The target is an SRPBCC family protein from Sphingopyxis.

Target sequence: MAPDHQAAEAGSTDVMDVQAEFSIEIDAPCSVVWEKVVNLADRPTLKSFSPLTGNWPSETASALVVMDKGTDMIRTETVVKMVPGERFLLKVEAPDSGILAWLDHRIRSSARGSELTMSVIVSVKAPDASIDREAYIAATIDALEQTLTGYRAKVAERI

Starting minibinder sequence: MNPINYDRVFKAIKGKLTKKEKKVFRKLAKKYRKEYPGEFDDFFDPFFVYVQFLREFKKEIKKLK

A model of the two together, with the target as the first chain:
């Protein structure tokens, strides 16, 4: 039920929904890109990645992720859809931070290797009443672009 | 791995900010670059920092008239 953000308070004054998508080319096979996309435990900036249910990255698997910023950055990630080498869709819940997100990864072959597309739908609990929508859109796009650039760099380090 | 790019957000909203608000933004961005120098590993590492930054920015500009 990834696209349920319209029913999840899209009309509420207390919630701001942001959508963004970005794609890059990576000079590596889809299987190599896939391994970097699903291996969250290989991330040096996290304090912890703790499996809760299932066998990551299988569908329905979930994990508790703690950032190095302490308790305010605790999130649960759940695999909603997984097609090996092709698609990895996560539901991300950080209720203490007022964030609910659907983070999608799609990988397909291209002439130079792979095209990795990341799409996100984020619901951010306001009242951040005097910051306009443009600030959150710009922040979301920056986070997507940096994440994709990071995947390209990680792949290049391992090849 | 890249640091968080506060200039992208600033460019998106600077036309709606007063001179005092721009100064607050830049001062806060300098603070956040030091406190969260940021190695960029996944979408949510920088995104949570952005959300915290924007919420604090709103609090700081409310202290202005």
């Amino acid at each position: 039920m990834a696209p349920d953000h319209q029913a999840a308070e899209a009309g509420s004054t207390d919630v701001m929904d942001v959508q963004a998508e970005f794609s890059i080319e990576i000079d590596a096979p889809c299987s190599v890109v896939w391994e970097k996309v699903v291996n969250l435990a290989d991330r040096p900036t996290l304090k912890s990645f703790s499996p809760l249910t299932g066998n990551w990255p299988s569908e329905t698997a979930s994990a508790l992720v703690v950032m190095d910023k302490g308790t305010d950055m605790i999130r649960t990630e759940t695999v909603v859809k997984m097609v090996p080498g092709e698609r990895f869709l996560l539901k991300v819940e950080a209720p203490d931070s007022g964030i609910l997100a659907w983070l999608d990864h799609r990988i397909r072959s291209s002439a130079r290797g792979s095209e990795l597309t990341m799409s996100v739908i984020v619901s951010v609990k306001a009242p951040d009443a005097s910051i306009d929508r443009e600030a959150y859109i710009a922040a979301t796009i920056d986070a997507l672009e940096q994440t994709l650039t990071g995947y390209r760099a990680k792949v290049a380090e391992r090849i | 791995m890249n640091p968080i790019n506060y200039d992208r957000v600033f460019k998106a909203i600077k036309g709606k900010l007063t001179k005092k608000e721009k100064k607050v933004f830049r001062k806060l961005a300098k603070k956040y670059r030091k406190e969260y120098p940021g190695e960029f590993d996944d979408f949510f590492d920088p995104f949570f920092v952005y959300v915290q930054f924007l919420r604090e920015f709103k609090k700081e500009i409310k202290k202005l008239k």

Nothing here was measured: the structures and all effects on binding are computed predictions.

The first variant was F44M, in helix 3 of the binder, where F44 lay against the target's R75, V92, A101 and L103. It scored above the starting design and became the running best. Methionine kept all four contacts, and the binder's neighboring F43 also reached target M118. A flexible hydrophobic chain may fit this patch more easily than a rigid ring.

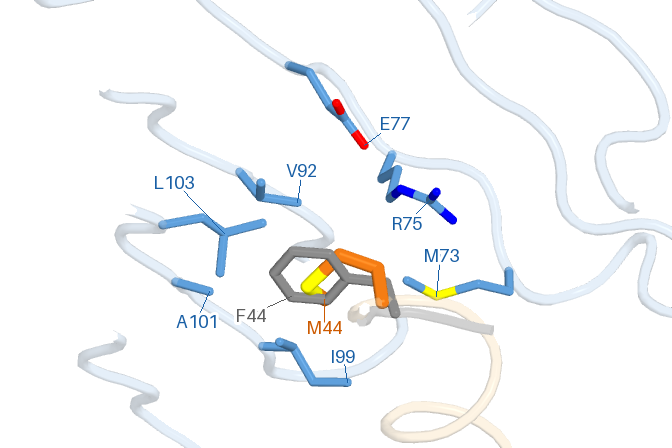
F44M beside target R75, V92, A101 and L103, with the old side chain gray, the new one orange and target residues blue. The close-ups each come from a single predicted structure, whose polar contacts are dashed; the description keeps to bonds found in a majority of the models.

Next came I13V+F43Y+K58P. I13, in helix 1, had touched target I131, E134 and A135. F43 sat among the target's L103, M118, V120, V122, T140, A143, L144 and T147, and K58 formed a salt bridge with target D132. The variant scored far below the running best. It could not be placed reliably on the target, so its contacts are unknown. A hydroxyl in a largely nonpolar pocket and a proline in helix 3 are both plausible causes.

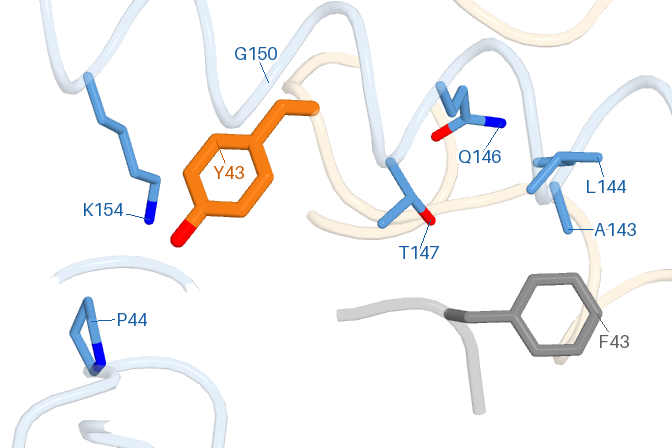
F43Y overlaid on the earlier design's pose, near target A143, L144 and T147.

F40L changed a binder loop residue that rested on target M67. This scored about level with the running best and was not kept. Leucine only grazed target T45, M67 and Q146, suggesting that the ring's contact contributed little.

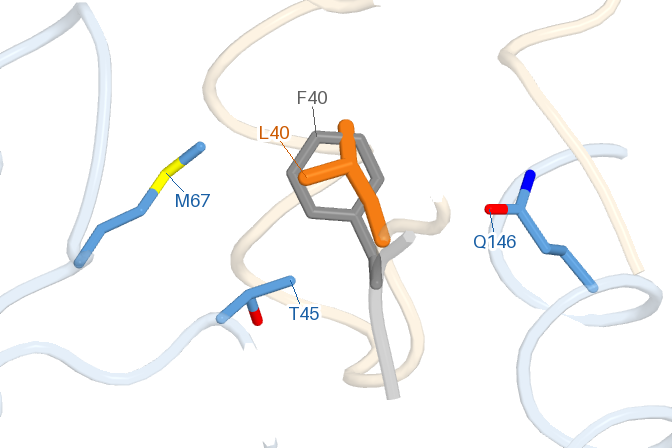
F40L with target T45, M67 and Q146.

In helix 1, K16Q replaced a lysine that touched target I131 and made a salt bridge with E134. The result was essentially a tie, and K16 stayed. Glutamine held on to I131 and hydrogen-bonded to target S130 and E134, which may have made up for the lost charge pair.

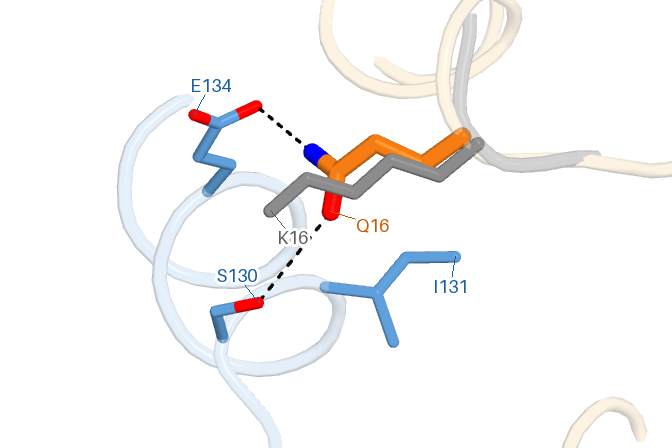
K16Q with target S130, I131 and E134.

V51N altered a helix 3 valine nestled against the target's I99, V124 and Y136. It scored far below the running best. Asparagine formed a hydrogen bond to target S97 but gave up all three contacts. One polar bond was probably a poor trade for that hydrophobic packing.

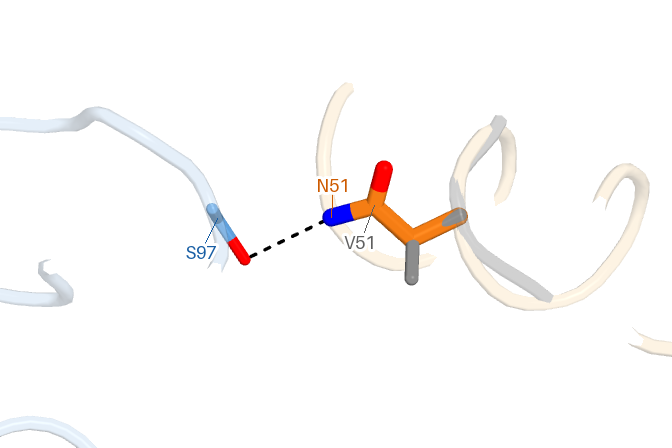
V51N near target S97, with the old binder overlaid on the new pose.

D41G+F48Y+K58F combined a loop change with two in helix 3. D41 had touched target R43, hydrogen-bonded to T45 and paired with K154. F48 lay on the target's M67, M73 and I99, and K58 paired with its D132. The variant scored on a par with the running best and was set aside. Glycine made little contact, tyrosine kept the old partners and added target S97, and F58 settled against target I131, D132 and A135. Either the two lost salt bridges mattered little or the added packing offset them.

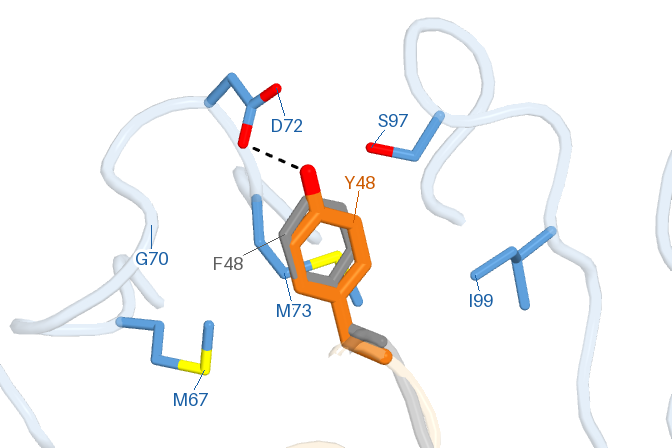
F48Y with target M67, M73, S97 and I99.

In F40L+D41L+F43V, the residues replaced were F40, on target M67; D41, with its bonds to target T45 and K154; and F43, in its hydrophobic pocket. Together the changes scored far below the running best. L40 touched target T45, and L41 exchanged polar bonds for packing against target P44, G150 and K154. V43 no longer reached the target's V120, V122 or T140. Since F40L alone had been neutral and D41 had been replaced without a net cost, the underfilled pocket is the likeliest cause, though it was not isolated.

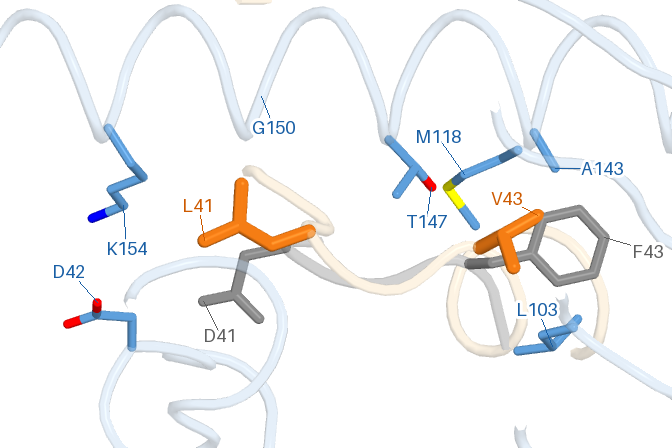
F43V and D41L with target L103, M118, A143, T147 and K154.

P3Q+I4P+F47L followed. Near the binder's N terminus, P3 had brushed target Q146, and I4 both D142 and Q146. F47, in helix 3, contacted the target's I99, V122, V124 and T140. This variant scored above the running best and took its place, carrying all three changes forward with F44M. The Q3 backbone hydrogen-bonded to target Q146, P4 remained peripheral, and L47 kept only V122. With packing reduced, the contacts do not readily explain the gain, and no single change can take the credit.

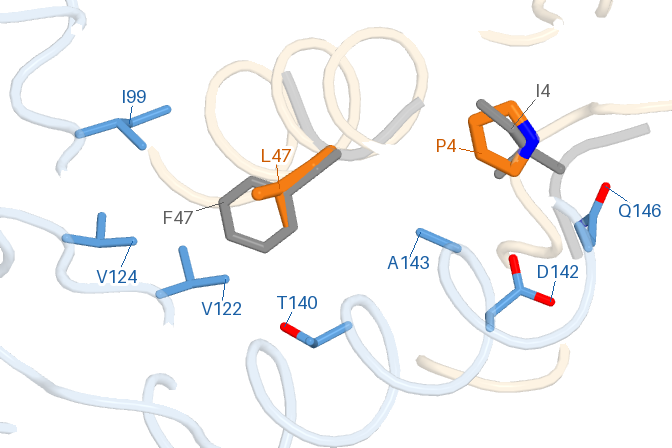
F47L and I4P with target I99, V122, V124, T140, D142 and Q146.

V51F put a ring in place of the valine, which now touched target I99 and V124. It scored below the running best. Phenylalanine kept both partners and added target V122 and Y136, so more contact did not help. Taken with V51N, this suggests a site suited to a small hydrophobic side chain.

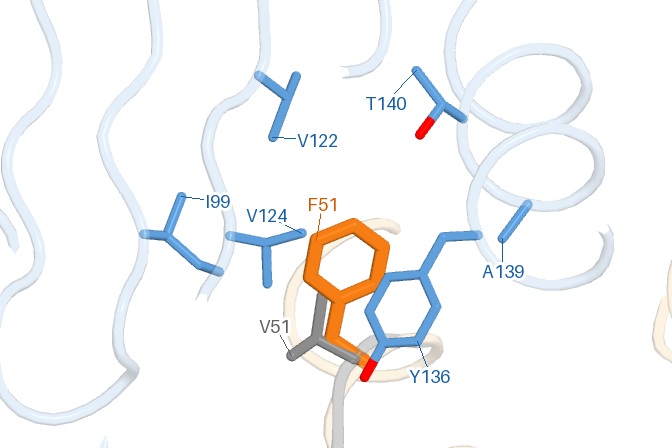
V51F with target I99, V122, V124 and Y136.

The next variant was R8N+M44K+P46M. R8, in helix 1, had formed salt bridges with target D142 and E145. In helix 3, M44 occupied the patch around target V92 and L103, and P46 touched target A143. The variant scored far below the running best. The binder adopted a different pose, with N8 hydrogen-bonded to the same two acids, M46 against target D142, and K44 merely skimming target T71. A lysine would be costly to bury on a hydrophobic patch beside target R75, which may explain the shift, although the other changes could have contributed.

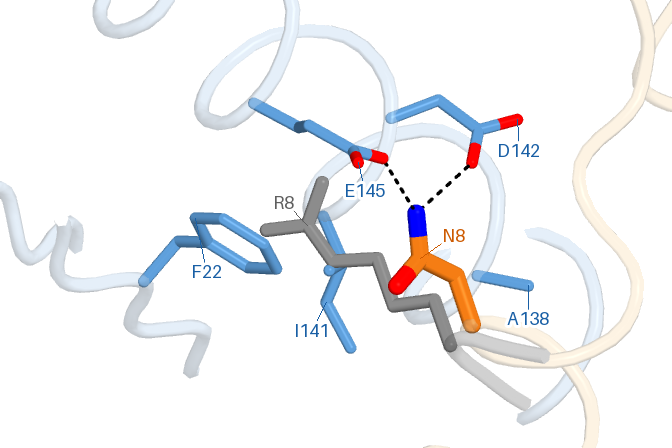
R8N near target I141, D142 and E145, with the old binder overlaid on the new pose.

Y50L+L54H+K58R ran along one face of helix 3. Y50 had touched target A139 and hydrogen-bonded to D142, L54 lay against target A135 and Y136, and K58 touched target P127 and paired with D132. The combination scored far below the running best. L50 retained only A139, H54 kept its position's partners and added a hydrogen bond to D132, and R58 paired with target D128 instead. Losing the tyrosine's bond and making position 54 more polar may both have hurt.

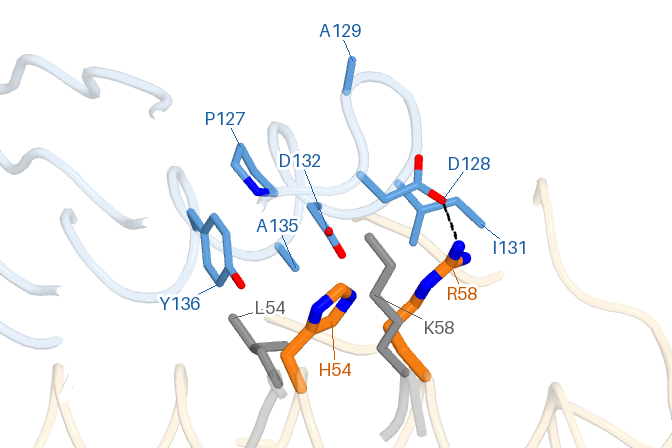
L54H and K58R with target D128, D132, A135 and Y136.

R8N+Y50F+R55T involved three polar contacts: R8's salt bridges with target D142 and E145, Y50's hydrogen bond to D142, and R55's bonds to the backbone of target S97 and K125. It scored below the running best. N8 hydrogen-bonded only to D142, F50 lay on target A135, Y136 and A139, and T55 had no lasting contact. The thinner polar network probably accounts for the drop, though each change's share is unknown.

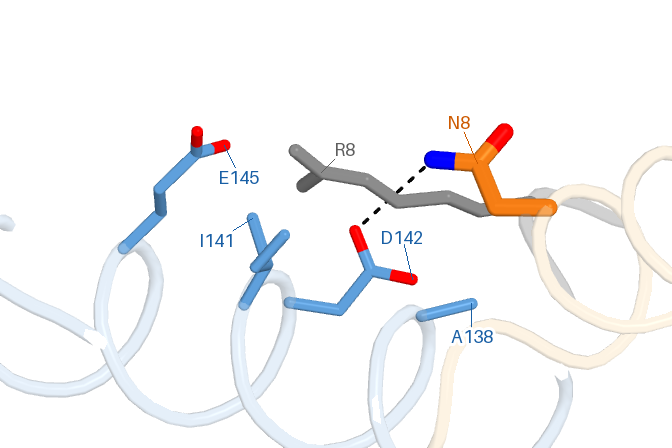
R8N with target A138, I141, D142 and E145.

F43Y was then tried alone, on the ring enclosed by target L103, M118, V120, L144 and their neighbors. This single change scored far below the running best. Tyrosine held no consistent contact with the target, and the binder's D41 lost its bond to target T45. The pocket apparently cannot accommodate the hydroxyl, which could also have been enough to account for the earlier I13V+F43Y+K58P result.

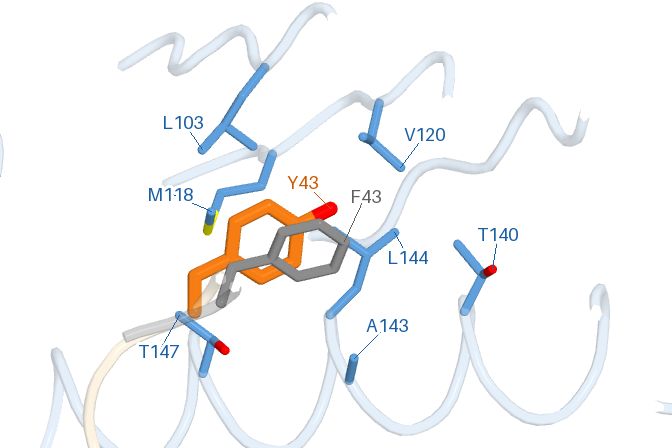
F43Y with target L103, M118, V120, T140, L144 and T147.

P37S changed a binder loop proline that had no persistent target contact. It scored about even with the running best and was not adopted. Serine also stayed off the target, so the interface probably had little to gain or lose.

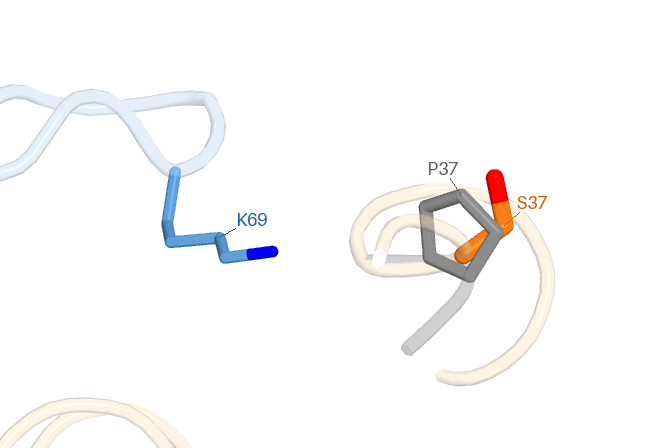
P37S near target K69.

In N5D+D41A+L54F, the original N5 had bonded through its backbone to target D142. D41 touched target R43 and P44 and hydrogen-bonded to T45, while L54 lay on target A135 and Y136. The variant scored below the running best. D5 kept the backbone bond but brought a negative charge close to D142, A41 lost T45, and F54 added target A139. Charge repulsion is a plausible cause, but the lost bond or the bulkier ring could also have counted.

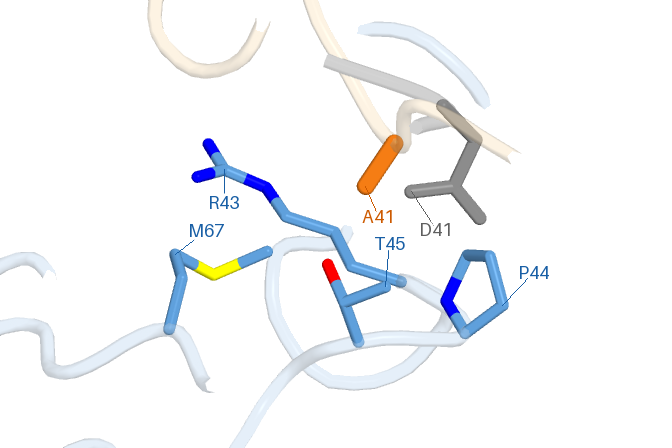
D41A with target R43, P44, T45 and M67.

D42S replaced a binder loop aspartate that formed salt bridges with target R43 and R75 while sitting close to the like charge of E77. It scored much the same as the running best, so D42 remained. Serine hydrogen-bonded to R75, and relief from repulsion may have balanced the lost salt bridges.

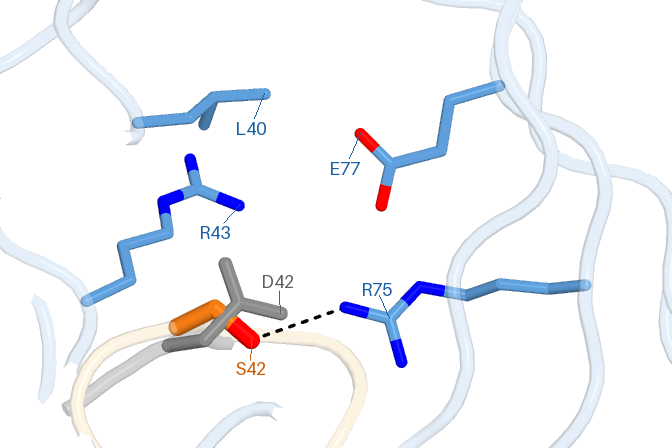
D42S with target R43, R75 and E77.

The best design overall was P3Q+I4P+F44M+F47L, which scored above the start and had a confidently predicted interface.

Final sequence: MNQPNYDRVFKAIKGKLTKKEKKVFRKLAKKYRKEYPGEFDDFMDPLFVYVQFLREFKKEIKKLK

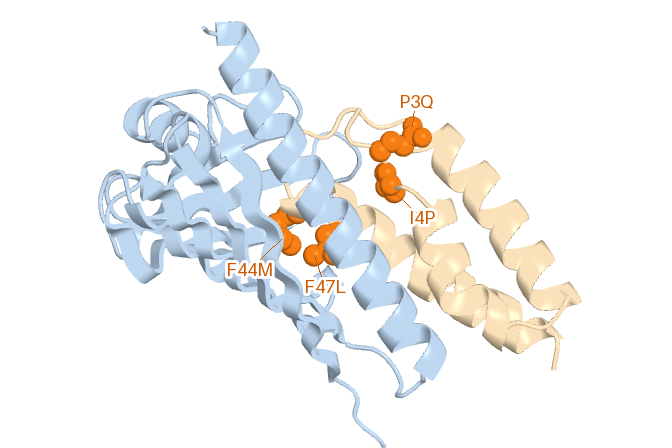
The final complex, with the target pale blue, the binder pale orange and side chains that differ from the start as orange spheres.

Against this target, the predictions favor a hydrophobic helix 3 face with closely fitted side chains. The clearest preferences are phenylalanine at binder position 43, in the pocket around target L103, M118 and V120; methionine at 44, by target V92 and A101; and a small nonpolar residue such as valine at 51, by target I99 and V124. Leucine at 47 and 54 completes that face, although neither was tested alone.

Around it, evidence from combined changes favors keeping R8 and Y50 for the target's acidic D142 and E145, and R55 for the backbone of target S97 and K125. Binder positions 16, 37, 40 and 42 tolerated the substitutions tried. The predictions argue against tyrosine at 43 and a polar or bulky residue at 51. Less certainly, they disfavor a smaller residue at 43, a positive charge at 44 and an acid next to target D142.